# Antibody substitutions against a DUF1801 domain-containing protein

The target is a DUF1801 domain-containing protein from Bacteroidota.

Target sequence: MKKVYSIEEYIEINSHFSDALTTLRSLINSTELEETIKWSMPTYCLNGKNVLGLGAFKNHCCIWFHQGVF

Starting antibody Fv, numbered sequentially along each chain: VH: EVQLVESGGGVVQPGRSLRLSCAASGFTFSNYGMHWVRQAPGKGLEWVAVIWLNSIDKYYADSVKGRFTISRDNSKSTLYLQMNNLRAEDTAVYYCARRLGDSDEYPFPLFGGLEYWGQGTLVTVSS VL: QSVLTQPPSVSAAPGQKVTISCSGSSSNIGDYDVSWYQQLPGTAPKLLIYDNNKRPSGIPDRFSGSKSGTSATLGITGLQTGDEADYYCGTFDDDLFAKVFGGGTKLTVL

In silico complex, binder last:
Amino acid sequence: MKKVYSIEEYIEINSHFSDALTTLRSLINSTELEETIKWSMPTYCLNGKNVLGLGAFKNHCCIWFHQGVF
Amino acid sequence: EVQLVESGGGVVQPGRSLRLSCAASGFTFSNYGMHWVRQAPGKGLEWVAVIWLNSIDKYYADSVKGRFTISRDNSKSTLYLQMNNLRAEDTAVYYCARRLGDSDEYPFPLFGGLEYWGQGTLVTVSS
Amino acid sequence: QSVLTQPPSVSAAPGQKVTISCSGSSSNIGDYDVSWYQQLPGTAPKLLIYDNNKRPSGIPDRFSGSKSGTSATLGITGLQTGDEADYYCGTFDDDLFAKVFGGGTKLTVL
Repeated sequence: MKKVYSIEEYIEINSHFSDALTTLRSLINSTELEETIKWSMPTYCLNGKNVLGLGAFKNHCCIWFHQGVF
Repeated sequence: EVQLVESGGGVVQPGRSLRLSCAASGFTFSNYGMHWVRQAPGKGLEWVAVIWLNSIDKYYADSVKGRFTISRDNSKSTLYLQMNNLRAEDTAVYYCARRLGDSDEYPFPLFGGLEYWGQGTLVTVSS
Repeated sequence: QSVLTQPPSVSAAPGQKVTISCSGSSSNIGDYDVSWYQQLPGTAPKLLIYDNNKRPSGIPDRFSGSKSGTSATLGITGLQTGDEADYYCGTFDDDLFAKVFGGGTKLTVL
């Protein structure tokens, strides 16, 4: 998996989902979650703990949740 | 010591349903993604499904989508596989498996090796 | 029928070295990390190698893994009769959006 260090870079290398990634990023950034990169994937944290991940793949664009998201 | 124990296998006719369970112990169950992998007699391994730390994030092999449902009860440290509309090609030993590393090491449910495996439970679908 | 191709069988004498290949594509091995599993007769699989070349605790260093391009290789040195087993490579496949395993390689120690 390619090393990336920013979400802007992540969107650039996954340009086939750039609109979806940008839209999802905007929605998530309306929350109190902190945006970061972990393991070259967009990761969103609260109080230093992972809350959700955002990713683009060849044919899929996904959000997944870490512990206790509700 | 990590232990995974599958149960619920048996002989059923095509079109019927079966529910498998996997009792987990020796680790904090809720910190790990859990998988089902099956192996038809004399054949290789086939990944079936994963469930992430909660009951929402789930992924399935195409061969079982719409028929199988993976679920978990973190309060009971138990993984489940509900298998509906069973077919002859579903005949296999079904293993539950725990992913290597917790969610902080592999943030995507489908990454990472499968470190611990149960002994398996046999499902036979025969007319 | 698997998207990961392994030779059906390999053999070597005790004490020798063997390699087991796993051939995939850019949708799997090319972009994603490979694991290797050992399955002794009548038992569940056991993780031997993860993240292409790392060993879990308890796996001796005579087991090694590598990856180049769209292919991965498991190396076993100092072969013992107890190494006689089936070996599987595994990874994520982005086209199938699934974990996939190779068809397996039967190792015979003669």

All structures and binding effects here are computed predictions, not measurements.

## VH I56->L

Is the VH I56->L candidate a weaker or stronger partner for the target? Apparently neither, in the prediction. Neither isomer makes lasting contact with the target from this CDR-H2 position, which may explain the tolerance. The starting design remains the baseline.

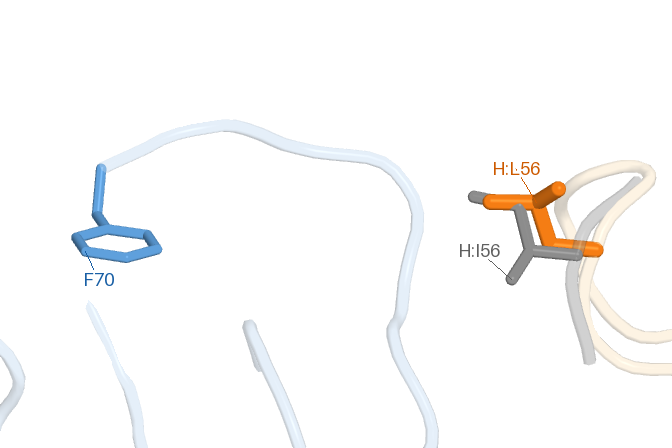
VH I56->L near target F70, with the old side chain in gray, the new one in orange and the target in blue. Dashes in these pictures mark polar contacts in a single prediction; the text counts only contacts that most of the models share.

## VH F111->D

Can you tell whether the VH F111->D candidate loses or gains predicted affinity relative to the baseline? It loses affinity. In CDR-H3, F111 rests against target M1, M41 and F57, whereas the aspartate variant cannot be placed reliably. A charged carboxylate probably suits this nonpolar patch poorly. F111 stays.

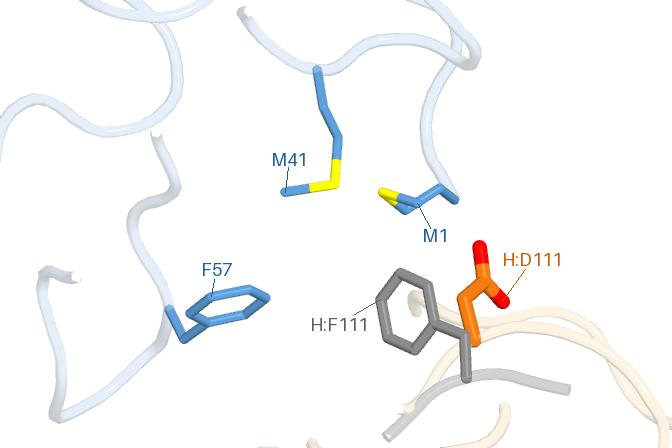
VH F111->D with target M1, M41 and F57.

## VH F108->I

How does predicted affinity change with VH F108->I? It holds about steady. This CDR-H3 phenylalanine lies against target F57 and W64. Isoleucine keeps W64 and trades F57 for W39 and M41, suggesting that a ring is dispensable here. The baseline is unchanged.

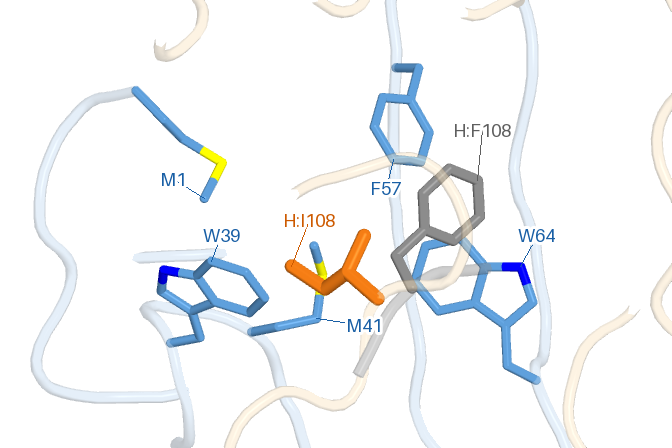
VH F108->I with target M1, W39, M41, F57 and W64.

## VH P107->W, VL D94->Q and VL F97->T

Is predicted complex formation favoured or disfavoured by VH P107->W, VL D94->Q and VL F97->T together? Strongly disfavoured. In the baseline, CDR-H3 P107 touches target W39 and hydrogen-bonds through its backbone to W64. In CDR-L3, D94 contacts target F57 and K58, bonding to the K58 backbone, while VL F97 covers target F57, H60 and C62.

The candidate has no dependable binding arrangement, and this result alone cannot single out a cause. All three substitutions are dropped.

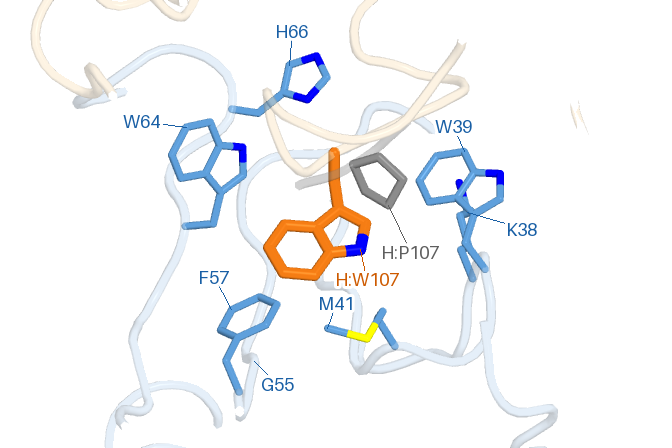
VH P107->W with target K38, W39, M41, G55, F57, W64 and H66.

## VH N31->E

Up, down or flat: predicted binding after VH N31->E? Flat. The CDR-H1 asparagine only grazes target Q67, and glutamate finds no stable partner, so there seems little to lose or gain. N31 stays.

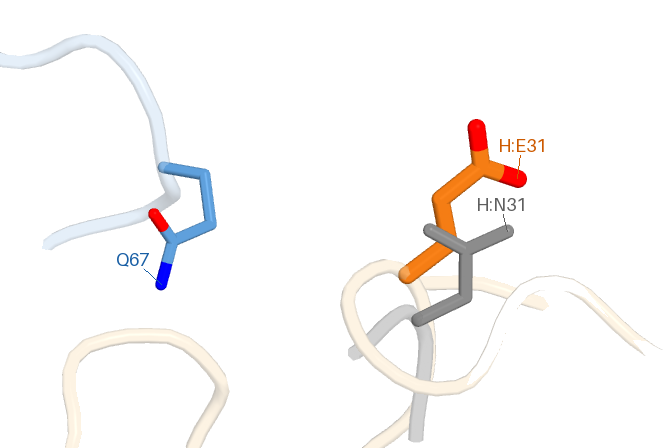
VH N31->E with target Q67.

## VH F108->N

Does VH F108->N weaken predicted binding? No, it strengthens it. The smaller, polar asparagine keeps contact with target W64 but leaves F57. Hydrogen bonds form from the VH L53 backbone to target Q67, VH Y59 to target W64, and the VH D104 backbone to target N50. Those from VH D57 to target F65 and VH P107 to target W64 disappear, as does VL D95 packing against target K58.

Since isoleucine was neutral, the gain may come from rearranged neighbours more than from hydrophobic contact at this position. This candidate becomes the baseline.

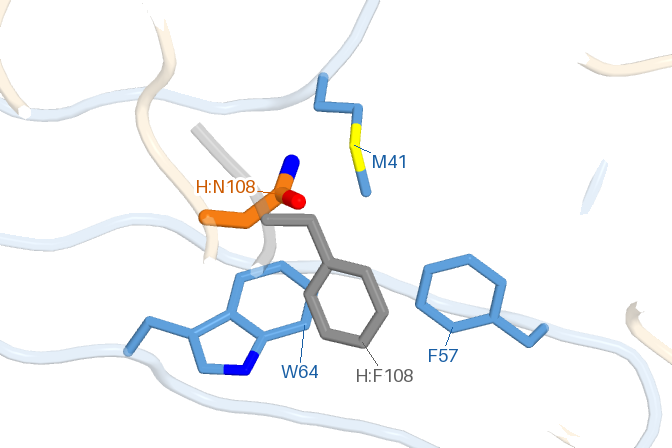
VH F108->N with target M41, F57 and W64.

## VH G112->D

Does VH G112->D make a weaker or stronger predicted partner? Much weaker, it appears. This CDR-H3 glycine just brushes target W39, and with aspartate the model settles on no trustworthy complex. The loop may need glycine's small size or backbone freedom. G112 is retained.

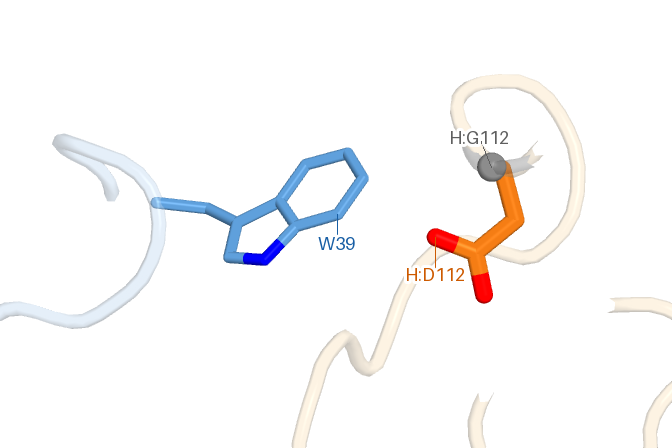
VH G112->D laid onto the earlier design's pose, with target W39.

## VL F97->T

Would you expect the VL F97->T candidate to lose or gain affinity against the baseline? It loses a great deal of predicted affinity. The phenylalanine sits against target F57 and H60, while the threonine variant has no reliable placement. A short, polar side chain presumably cannot replace that ring. This substitution alone could account for the earlier triple's loss, though it does not clear the other two. F97 stays.

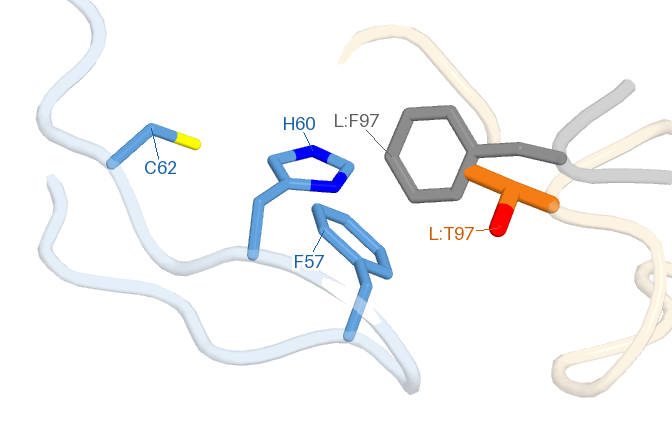
VL F97->T with target F57, H60 and C62.

## VH L53->V

What happens to predicted affinity with VH L53->V? It rises. The CDR-H2 leucine contacts target H66 and Q67, with a backbone hydrogen bond to Q67, whereas the shorter valine only skims Q67. Elsewhere, the VH D104 backbone gains a hydrogen bond to target K38. The thinner local contacts do not explain the improvement. V53 joins N108 in the baseline.

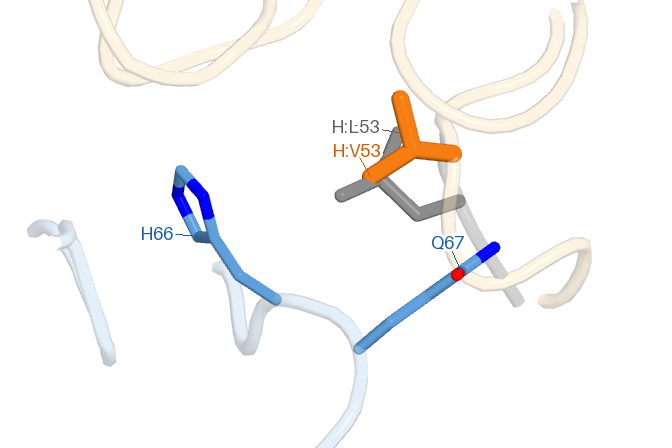
VH L53->V with target H66 and Q67.

## VH D57->Q, VH Y59->F and VH Y106->F

Do VH D57->Q, Y59->F and Y106->F together favour or disfavour the modelled complex? They favour it. In CDR-H2, D57 lay against target W64, while Q57 hydrogen-bonds to the target I63 backbone. VH Y59 hydrogen-bonded to target W64, while F59 packs against it. In CDR-H3, Y106 touched target W39, but F106 nestles among target W39, M41, G53, L54, G55, F57 and W64. Losing the hydroxyl plausibly makes the ring easier to bury there.

The antibody also shifts. VH N31 reaches target G68, the VH G33 backbone bonds to target Q67, and VH W52 moves from target H66 to Q67. Hydrogen bonds from VH N54 to target F65 and VH S103 to target N50 are lost. No substitution can take sole credit, and all three enter the baseline.

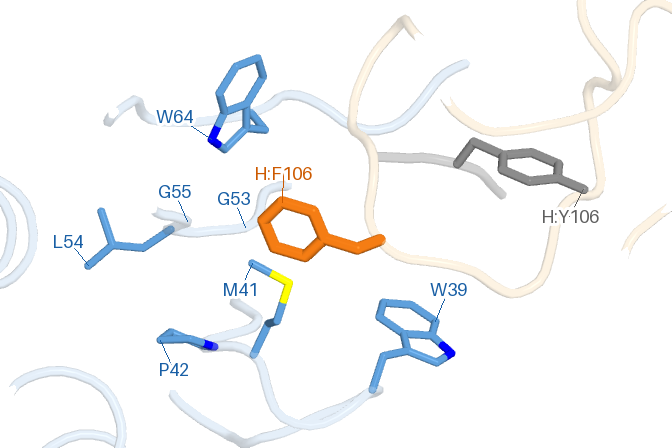
VH Y106->F, with the old binder laid onto the new pose, among target W39, M41, P42, G53, L54, G55 and W64.

## VH S55->G

Up, down or flat: modelled binding after VH S55->G? Sharply down. Neither residue holds a contact with the target. Farther away, VH F106 and N108 both leave target F57, and N108 meets W64. Glycine might loosen CDR-H2, but the contacts do not clearly explain so large a drop. S55 stays.

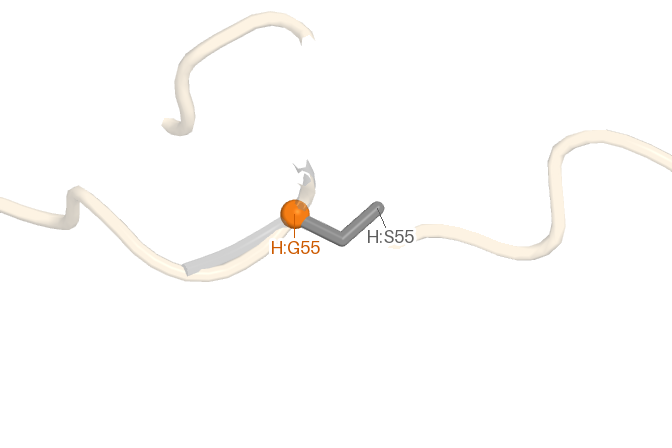
VH S55->G, with no target residue close enough to be drawn.

## VH F111->S

Is VH F111->S predicted to weaken binding? Yes, severely. Phenylalanine leans on target F57, while serine makes no lasting contact. The antibody shifts, losing the contacts of VH N31, G33 and W52 with target Q67 and G68, although VH V53 reaches target G68 and VH S103 bonds to target H66. Given the aspartate result too, this position seems to need nonpolar bulk. F111 is kept.

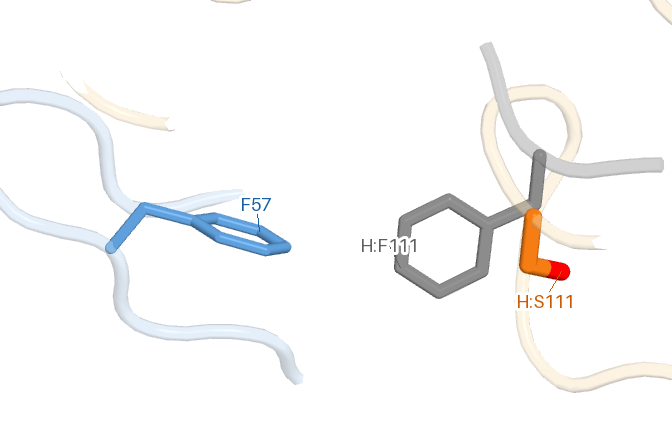
VH F111->S with target F57.

## VH R99->S

Is the VH R99->S candidate expected to be a weaker or stronger partner? Far weaker, by prediction. The arginine makes only glancing contact with target Q67, yet the serine variant cannot be positioned with confidence. So light a contact hardly explains the loss, and R99 may instead support the shape of CDR-H3. It is retained.

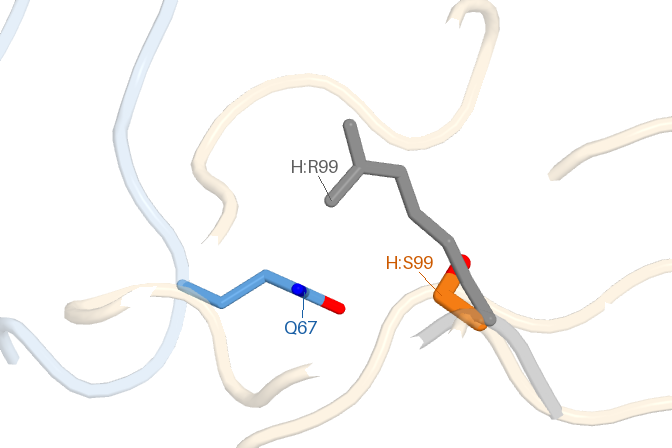
VH R99->S laid onto the earlier design's pose, with target Q67.

## VL A98->S

Can you say whether VL A98->S brings a loss or gain of computed affinity? A large loss. Neither residue at this CDR-L3 position steadily touches the target, and the only change noted is a new backbone hydrogen bond between VL D31 and target M1. The contacts leave this result unexplained. A98 stays.

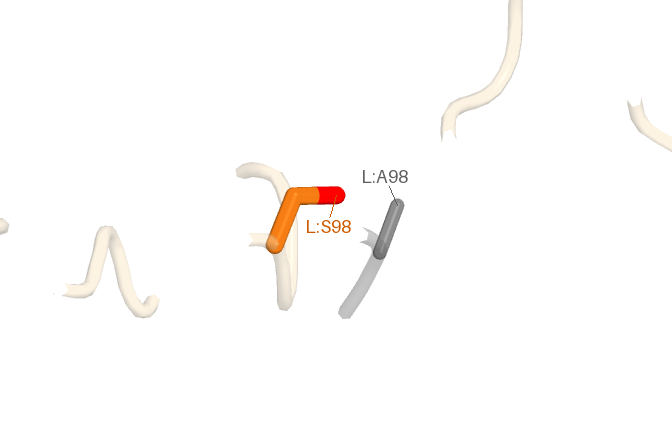
VL A98->S, with no target residue close enough to be drawn.

## VL F97->W

How does predicted affinity respond to VL F97->W? It falls steeply. Tryptophan keeps phenylalanine's contacts with target F57, H60 and W64 and adds C62. However, the antibody shifts, and VH N31, G33 and W52 lose their hold on target Q67 and G68. New backbone hydrogen bonds from VH S103 to target H66 and VH D104 to target N50 apparently do not compensate. With threonine also poor, the site seems sized for phenylalanine, which stays.

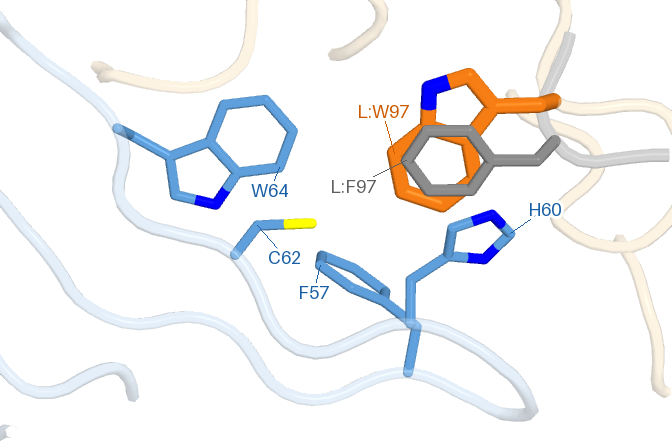
VL F97->W with target F57, H60, C62 and W64.

## VH Y32->K, VH W52->M and VH G101->T

Is predicted association favoured or disfavoured by VH Y32->K, W52->M and G101->T together? Heavily disfavoured. Y32 in CDR-H1 and G101 in CDR-H3 lightly touch target Q67, and their replacements make no stable contact. W52 in CDR-H2 hydrogen-bonds to the target F65 backbone and lies against Q67. Methionine lacks the indole NH and merely grazes target W64.

The antibody shifts, losing VH N31 contact with target G68 and the VH G33 and L100 backbone bonds to target Q67. VH P107, N108 and F111 pick up target W39, W64 and M1, respectively. Removing W52 is a plausible cause, but it is not isolated. None of these substitutions is kept.

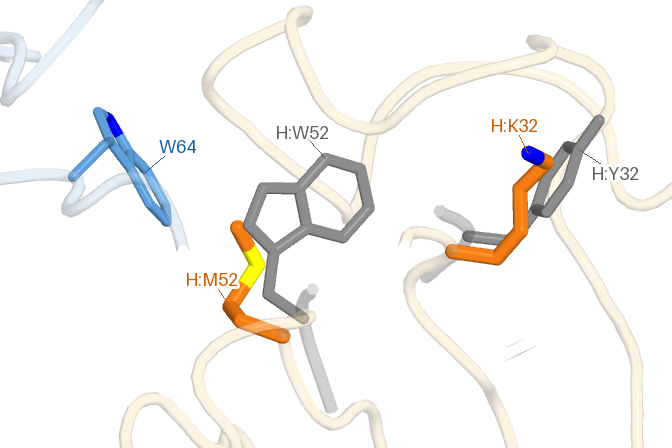
VH W52->M and Y32->K, with the old binder laid onto the new pose, near target W64.

## What the target wants from a binder

The best design carries VH L53->V, D57->Q, Y59->F, Y106->F and F108->N. Its predicted binding is far better than the starting design's, and its interface is modelled with confidence.

Final sequence: VH: EVQLVESGGGVVQPGRSLRLSCAASGFTFSNYGMHWVRQAPGKGLEWVAVIWVNSIQKFYADSVKGRFTISRDNSKSTLYLQMNNLRAEDTAVYYCARRLGDSDEFPNPLFGGLEYWGQGTLVTVSS VL: QSVLTQPPSVSAAPGQKVTISCSGSSSNIGDYDVSWYQQLPGTAPKLLIYDNNKRPSGIPDRFSGSKSGTSATLGITGLQTGDEADYYCGTFDDDLFAKVFGGGTKLTVL

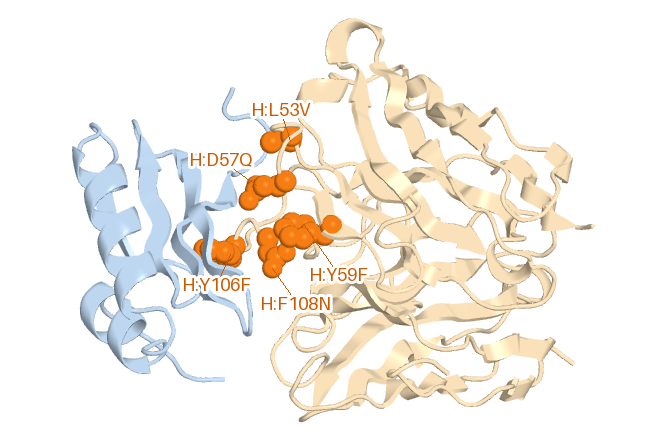
The final complex, with the target in pale blue, the binder in pale orange and side chains that differ from the start as orange spheres.

The predictions favour nonpolar rings around target F57 and W64. VH F106 fills the patch between these residues and target W39 and M41. VH F111, VL F92 and VL F97 meet target F57, while VH F59, P107 and P109 meet target W64. Nearby, VH position 108 does better with asparagine than with either hydrophobic residue tried.

Polar contacts frame this core. VH W52 and Q57 bond to the target backbone at F65 and I63, and the VH G33 and L100 backbones bond to target Q67, beside the compact VH V53. Acidic VL D94 and D95 engage target K58, the latter through a salt bridge.

The predictions argue against small polar or charged residues at VH F111, and against shrinking or enlarging VL F97. They also favour leaving VH S55, R99 and G112 and VL A98 alone, even though these make little or no contact with the target.